# Substitutions in an antibody Fv designed against a flavin reductase

The target was a flavin reductase from Micromonosporaceae, possibly a single domain of it. Its site was mostly helical, with hydrophobic side chains beside charged ones.

Target sequence: MRREVPAMTGIADRVEHGPARPSWDCSSCGRAWPCDPAREQLAREHGRVDLAIVMWDHLEEAARDMPQAPASELFDRFLRWTD

Starting Fv: VH: QVQLQQSDAELVKPGASVKISCKASGYTFTDYFMHWAKQKPEQGLEWIGYIDPEDGDTKYNEKFKGKATLTADKSSSTAYMQLNSLTSEDSAVYFCKRGSLIHWGQGTTLTVSS VL: DIQMTQSPASLSVSVGETVTITCRASENIVNMLAWYQQKQGKSPQLLVYAADKLMDGVPSRFSGSGSGTQYSLKINSLQSEDFGSYYCQHGSGPVKTFGGGTRLEIK

Here is the predicted structure of the unmutated complex.
Amino acid sequence: MRREVPAMTGIADRVEHGPARPSWDCSSCGRAWPCDPAREQLAREHGRVDLAIVMWDHLEEAARDMPQAPASELFDRFLRWTD
Amino acid sequence: QVQLQQSDAELVKPGASVKISCKASGYTFTDYFMHWAKQKPEQGLEWIGYIDPEDGDTKYNEKFKGKATLTADKSSSTAYMQLNSLTSEDSAVYFCKRGSLIHWGQGTTLTVSS
Amino acid sequence: DIQMTQSPASLSVSVGETVTITCRASENIVNMLAWYQQKQGKSPQLLVYAADKLMDGVPSRFSGSGSGTQYSLKINSLQSEDFGSYYCQHGSGPVKTFGGGTRLEIK
Repeated sequence: MRREVPAMTGIADRVEHGPARPSWDCSSCGRAWPCDPAREQLAREHGRVDLAIVMWDHLEEAARDMPQAPASELFDRFLRWTD
Repeated sequence: QVQLQQSDAELVKPGASVKISCKASGYTFTDYFMHWAKQKPEQGLEWIGYIDPEDGDTKYNEKFKGKATLTADKSSSTAYMQLNSLTSEDSAVYFCKRGSLIHWGQGTTLTVSS
Repeated sequence: DIQMTQSPASLSVSVGETVTITCRASENIVNMLAWYQQKQGKSPQLLVYAADKLMDGVPSRFSGSGSGTQYSLKINSLQSEDFGSYYCQHGSGPVKTFGGGTRLEIK
């Protein structure tokens, strides 16, 4: 029962909303990553503290890739929503 | 589980070079920057720099430019820090750290002795 | 590079006292501040991230606060296991400077 439904459609239904580097646009929808679908997925995959740690590390990577972005904007984009 | 295993303690002479290793396991090595820090016994922690294992890009604290060289080997999931022209001021414990916040290596003690 | 000035450098206190450690950044670090505890012979352990968020398992007697350039770690009702060294580190920008550290000794 279980093996036929989730395996066949589950893989096809999981559209990854990951960042395209160095732009940090979502590779699926083109919006700034983390887009709303990415935020929802990340929140499901991580506990609150672990989510914040992961997003802090992504902020660090994004700051390297986007050196002109203000620190406050990166904090809002990557970390504030994890609260 | 994330583990960072550093190479063993080193005792070296002034003027020599040393290469400290940090072998990563329990995660995808290329997904996180590897940071390095120095701690002298009676002084605090100093950030040395990081390397992006994906493309080899580095950033250094200005104090350590010319002293430290960071590299990474994707095939062995190992980051390296080479320290050149050693003096007694380089005697310290050196840590690798995955990312900005957590997962520290156990430290490698370097003693530079004449 | 952003400089971090941490005070006090050392402190000798009794169990049950309240301790405040401060870090001042040379420019706004946007709450991108972490606090670490380090026991002798061990690697640093993260206590607080993003200025005021506690790691799981950290006792509620620890609290972080601050914004802009001024940040504090407070330890209420100090316990014997709290002795050791404490460090702040900022996470704003590419260079990640540590504060000078605070050695906390139990009387």

All structures and effects on binding described here came from computational prediction, not laboratory measurement. Numbering is sequential along each chain and follows no antibody scheme.

## 1. Heavy-chain p.Tyr32Trp + p.Asp52Glu + p.Asp57Ala and light-chain p.Leu33Ile

Heavy-chain Tyr32 lay against target Asp57, heavy-chain Asp52 and Asp57 formed salt bridges with target Arg64, and light-chain Leu33 grazed target Trp56. The substitutions were expected to weaken the complex greatly, so the starting design remained the running best. The mutant could not be placed reliably, leaving the cause unresolved.

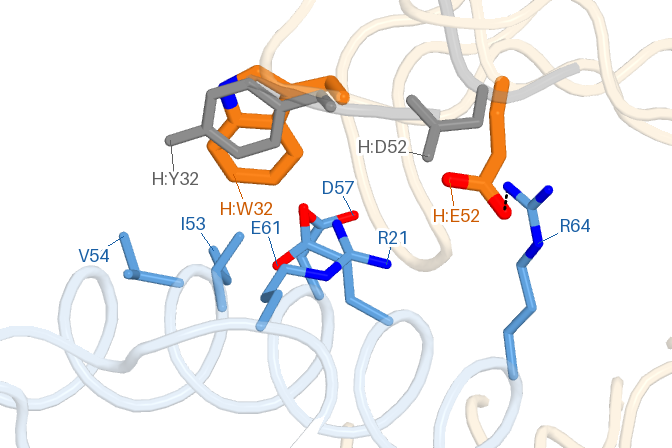
Heavy-chain p.Tyr32Trp + p.Asp52Glu, with old side chains gray, new ones orange and target residues, including Asp57 and Arg64, blue. Throughout, dashed lines are the polar contacts of just the one model drawn; the text goes by what most predictions agree on, which may be fewer bonds.

## 2. Heavy-chain p.Tyr32Phe + p.Gly99Asp and light-chain p.Asn31Asp + p.Ser92Gly

Heavy-chain Tyr32 contacted target Asp57, and heavy-chain Gly99 skimmed target Asp57 and Glu60. Light-chain Asn31 met target Phe75, and light-chain Ser92 grazed target Ala71. The mutant seemed to leave predicted affinity far lower and was dropped.

Heavy-chain Asp99 put negative charge beside target Glu60, the pose shifted, and heavy-chain His35 lost its hydrogen bond to that glutamate. Charge repulsion probably contributed.

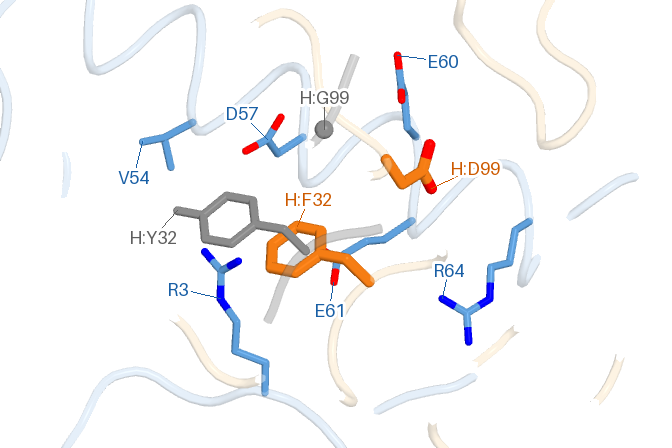
Heavy-chain p.Tyr32Phe + p.Gly99Asp with target Asp57, Glu60 and Glu61.

## 3. Heavy-chain p.Asp57Glu + p.Ile102Thr and light-chain p.Gly91Asn

Heavy-chain Asp57 paired with target Arg64, heavy-chain Ile102 rested on target Ile53, and light-chain Gly91 brushed target Trp56. Predicted binding dropped, and the substitutions were not kept.

Heavy-chain Glu57 touched target Arg64 without a salt bridge, heavy-chain Thr102 made no lasting contact, and heavy-chain Ser100 lost its hydrogen bond to target Glu60. Together, these losses may have outweighed the new packing of light-chain Asn91 against target Trp56.

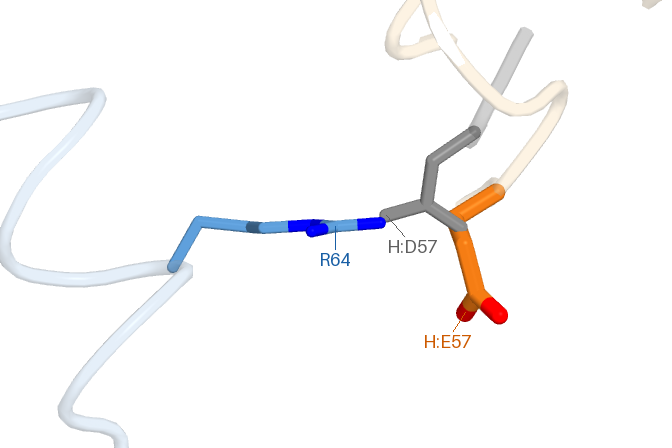
Heavy-chain p.Asp57Glu with target Arg64.

## 4. Heavy-chain p.Glu54Lys + p.Asp57Trp and light-chain p.Gly91Asn

Heavy-chain Glu54 had no stable partner, heavy-chain Asp57 paired with target Arg64, and light-chain Gly91 brushed target Trp56. The mutant was predicted to engage the target more tightly than the running best and replaced it.

Heavy-chain Trp57 lay against target Arg64, and light-chain Asn91 and Ala50 against target Trp56. An indole offers arginine a broad surface and possible cation–π attraction. The added packing may have offset the like charges of heavy-chain Lys54 and nearby target Arg21.

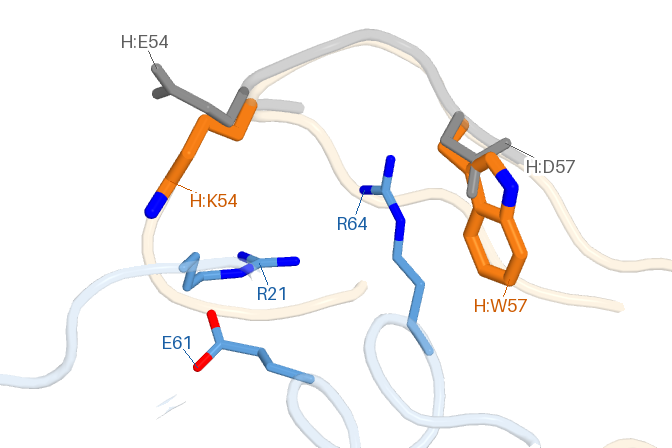
Heavy-chain p.Glu54Lys + p.Asp57Trp with target Arg21, Glu61 and Arg64.

## 5. Heavy-chain p.Trp57Asp + p.Ile102Thr and light-chain p.Asn91Leu

Heavy-chain Trp57 and Ile102 contacted target Arg64 and Ile53, respectively, and light-chain Asn91 met target Trp56. Modelling indicated a likely much looser binder, which was set aside.

Heavy-chain Asp57 regained its salt bridge and light-chain Leu91 still met target Trp56, but heavy-chain Thr102 scarcely reached target Ile53. Charge pairing apparently did not replace the lost packing.

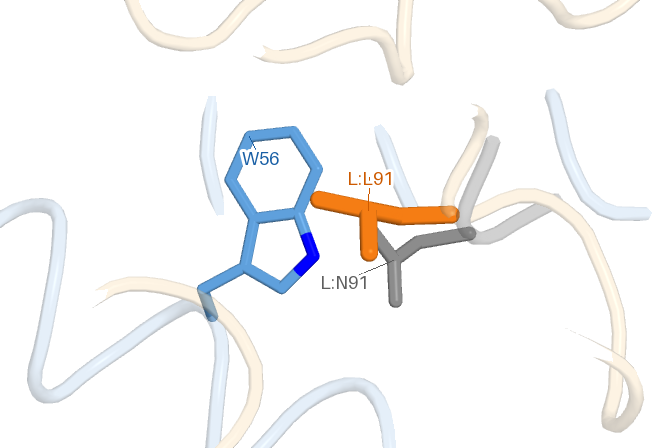
Light-chain p.Asn91Leu with target Trp56.

## 6. Heavy-chain p.Leu101Val and light-chain p.Tyr49Arg

Heavy-chain Leu101 sat against target Ile53 and Trp56, and light-chain framework Tyr49 against target Val49 and Ala52. Relative to the running best, the pair made the predicted interaction much weaker and was discarded. No dependable binding mode emerged. A shorter side chain and a new charge may both have suited this hydrophobic patch poorly.

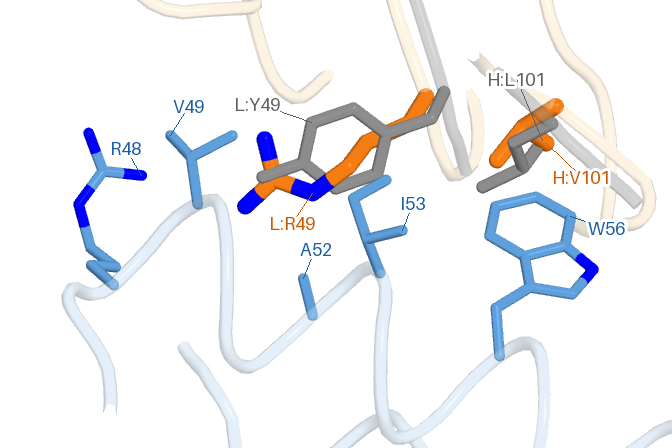
Heavy-chain p.Leu101Val and light-chain p.Tyr49Arg with target Arg48, Val49, Ala52, Ile53 and Trp56.

## 7. Heavy-chain p.Tyr50Ser + p.Ser100Ala

Heavy-chain Tyr50 touched target Glu60. In CDR-H3, Ser100 contacted target Trp56 and hydrogen-bonded to target Glu60 and, through the backbone, target Asp57. The pair was expected to strengthen the complex and was carried forward.

Heavy-chain Ser50 made no stable contact, while heavy-chain Ala100 gave up only the bond to target Glu60. Heavy-chain Arg98 gained a salt bridge with target Asp57. Target Trp56 gained packing from light-chain Tyr49, and its contact with light-chain Asn91 became a backbone hydrogen bond. Alanine's methyl group may have suited the tryptophan better than a hydroxyl did.

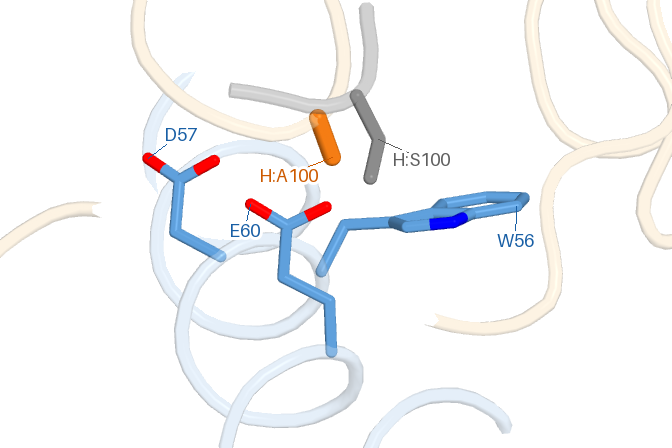
Heavy-chain p.Ser100Ala with target Trp56, Asp57 and Glu60.

## 8. Heavy-chain p.Ala100Gly and light-chain p.Ser92Leu

Heavy-chain Ala100 engaged target Trp56 and Asp57, while light-chain Ser92 skimmed target Leu59 and Ala63. The pair appeared to leave computed affinity far lower and was not retained.

Light-chain Leu92 settled against target Leu59 and Ala71, but heavy-chain Gly100 made only a backbone hydrogen bond to target Glu60. Lost tryptophan packing and a more flexible loop were plausible causes.

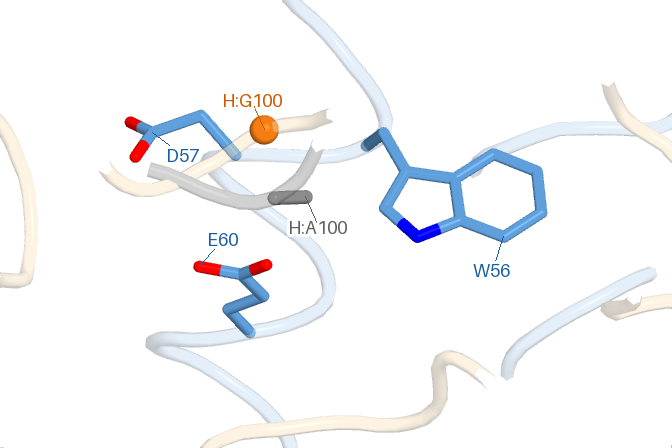
Heavy-chain p.Ala100Gly with target Trp56, Asp57 and Glu60.

## 9. Heavy-chain p.Ala100Ile + p.Leu101Phe + p.Ile102Ser and light-chain p.Met32Ile

These CDR-H3 residues together covered target Ile53, Trp56 and Asp57, and light-chain Met32 contacted target Trp56, Leu59 and Phe75. Predicted binding fell sharply, and the mutant was dropped. Its placement was uncertain, so crowding around target Trp56 by bulkier or branched side chains remained a conjecture.

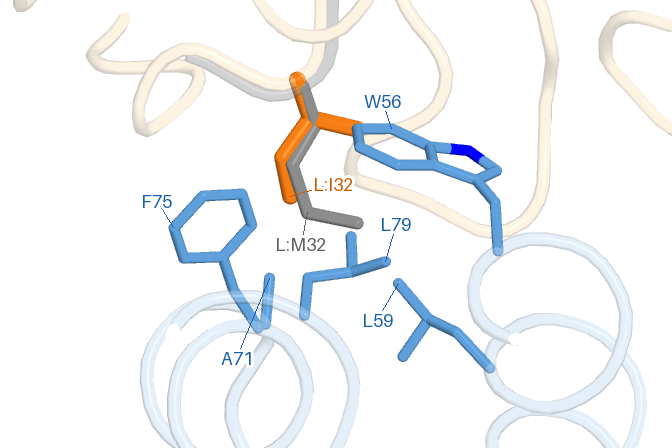
Light-chain p.Met32Ile with target Trp56, Leu59 and Phe75.

## 10. Heavy-chain p.Lys54Thr and light-chain p.Val30Asn + p.Met55Asp + p.Gly93Ser

Heavy-chain Lys54 lay near target Arg21. Light-chain Val30 met target Ser72 and Phe75, light-chain Met55 met target Val49 and Ile53, and light-chain Gly93 grazed target Leu59, Glu60 and Ala63. The mutant was predicted to engage the target far less tightly than the running best, which stood. No trustworthy pose was found, though polar replacements may have disrupted hydrophobic contacts.

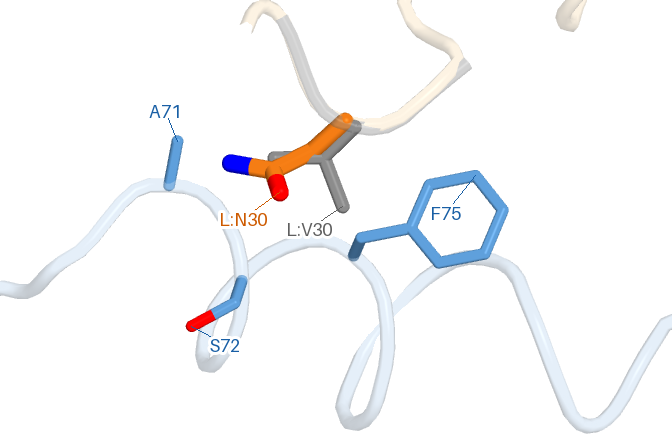
Light-chain p.Val30Asn, overlaid on the earlier design's pose, with target Ala71, Ser72 and Phe75.

## 11. Heavy-chain p.Phe33Asn + p.Asp52Gln and light-chain p.Met32His + p.Asn91Trp

Heavy-chain Phe33 spanned target Glu60, Glu61 and Arg64, and heavy-chain Asp52 paired with target Arg21 and Arg64. Light-chain Met32 and Asn91 both engaged target Trp56. The prediction pointed to a much looser binder, which was discarded. Without a settled pose, the effects of altered packing and lost charge could not be separated.

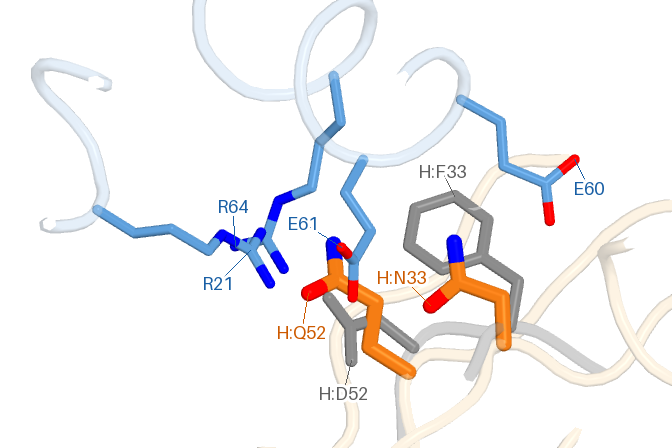
Heavy-chain p.Phe33Asn + p.Asp52Gln, overlaid on the earlier design's pose, with target Arg21, Glu60, Glu61 and Arg64.

## 12. Heavy-chain p.Trp57Asp and light-chain p.Lys96Arg

Heavy-chain Trp57 lay against target Arg64, and light-chain Lys96 formed a salt bridge with target Glu60. Relative to the running best, the pair made the modelled interaction much weaker and was not kept.

Light-chain Arg96 preserved its bridge. Heavy-chain Asp57 paired with target Arg64, but heavy-chain Asp52 and Asp55 lost their bridges to it. The added carboxylate may merely have competed with its neighbours, at the cost of the aromatic contact.

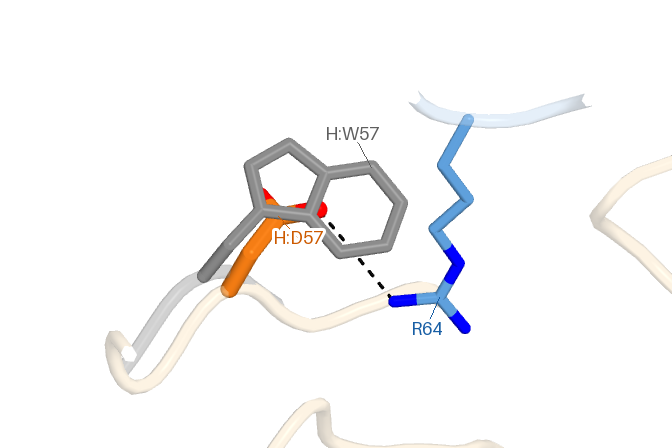
Heavy-chain p.Trp57Asp with target Arg64.

## 13. Heavy-chain p.Tyr32Ser + p.Ser50Tyr + p.Ile102Thr and light-chain p.Lys96Arg

Heavy-chain Tyr32 and Ile102 contacted target Asp57 and Ile53, respectively, heavy-chain Ser50 lacked a partner, and light-chain Lys96 paired with target Glu60. The substitutions were expected to strengthen the complex, and the mutant became the running best.

Heavy-chain Ser32 hydrogen-bonded to target Asp57, heavy-chain Lys54 gained a salt bridge with target Glu61, and light-chain Arg96 kept its bridge. Heavy-chain Tyr50 and Thr102 made only marginal contact. The polar gains may have outweighed losses that included the backbone bond between heavy-chain Ala100 and target Asp57.

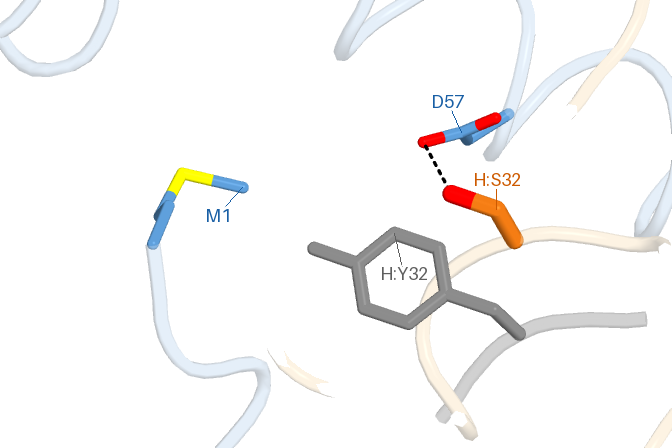
Heavy-chain p.Tyr32Ser with target Met1 and Asp57.

## 14. Heavy-chain p.Ser32Tyr + p.Trp57Glu and light-chain p.Gly93Ser

Heavy-chain Ser32 bonded to target Asp57, heavy-chain Trp57 contacted target Arg64, and light-chain Gly93 had no consistent partner. The mutant seemed to leave predicted affinity far lower and was dropped.

Heavy-chain Tyr32 traded the hydrogen bond for packing, heavy-chain Glu57 touched target Arg64 without a salt bridge, and light-chain Ser93 stayed unengaged. Either heavy-chain substitution could have been responsible.

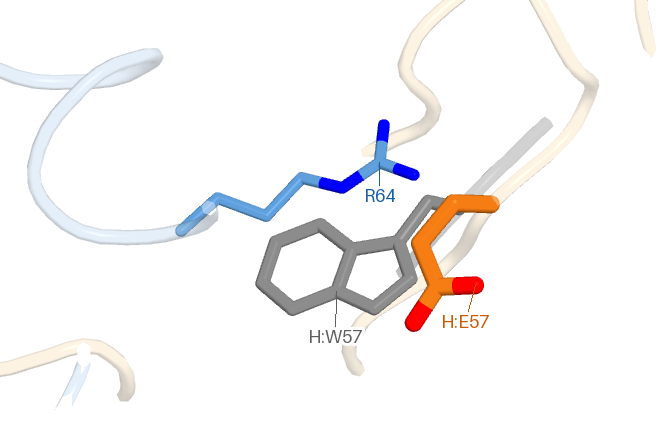
Heavy-chain p.Trp57Glu with target Arg64.

## 15. Heavy-chain p.Gly99Tyr and light-chain p.Leu54Met + p.Arg96Tyr

Heavy-chain Gly99 skimmed target Asp57 and Glu60, light-chain Leu54 made a backbone hydrogen bond to target Arg48, and light-chain Arg96 paired with target Glu60. Computed binding dropped steeply, and the running best stood.

Heavy-chain Tyr99 reached target Ile53 and Asp57, but heavy-chain Ala100 left target Trp56, and both light-chain polar links disappeared. Crowding in CDR-H3 and the lost charge may each have contributed.

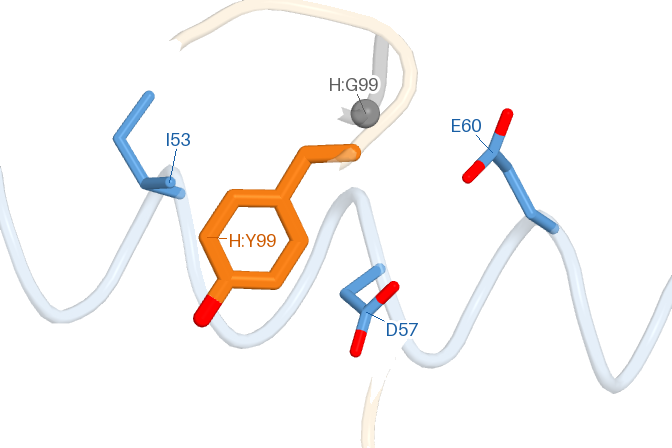
Heavy-chain p.Gly99Tyr with target Ile53, Asp57 and Glu60.

## Final design and interface preferences

Mutant 13 was the best overall, with predicted binding far better than the start. It carried heavy-chain p.Tyr32Ser + p.Glu54Lys + p.Asp57Trp + p.Ser100Ala + p.Ile102Thr and light-chain p.Gly91Asn + p.Lys96Arg, and its interface was modelled with confidence.

Final Fv: VH: QVQLQQSDAELVKPGASVKISCKASGYTFTDSFMHWAKQKPEQGLEWIGYIDPKDGWTKYNEKFKGKATLTADKSSSTAYMQLNSLTSEDSAVYFCKRGALTHWGQGTTLTVSS VL: DIQMTQSPASLSVSVGETVTITCRASENIVNMLAWYQQKQGKSPQLLVYAADKLMDGVPSRFSGSGSGTQYSLKINSLQSEDFGSYYCQHNSGPVRTFGGGTRLEIK

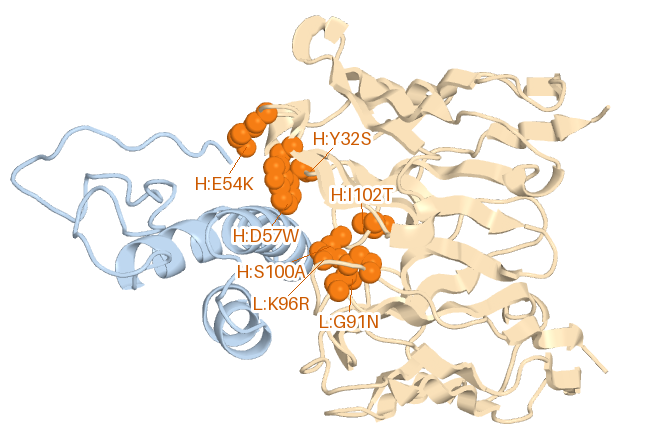
The final complex, with the target pale blue, the binder pale orange and side chains differing from the start as orange spheres.

The predictions favored nonpolar cover for target Val49, Ile53, Trp56, Leu59 and Phe75, supplied by heavy-chain Ala100 and Leu101 and light-chain Met32, Tyr49 and Met55, with light-chain Asn91 alongside. For target Asp57, Glu60 and Glu61, they favored hydrogen-bond donors and cations: heavy-chain Ser32, His35, Lys54 and Arg98, and lysine or arginine at light-chain position 96. Target Arg64 was best served by aromatic heavy-chain Phe33 and Trp57 together with acidic heavy-chain Asp52 and Asp55.

The predictions disfavored acids in place of heavy-chain Trp57, acidic or bulky replacements for heavy-chain Gly99, glycine or isoleucine at heavy-chain position 100, and new charges facing the hydrophobic patch. Because every mutant combined substitutions, these preferences at single positions remain inferences.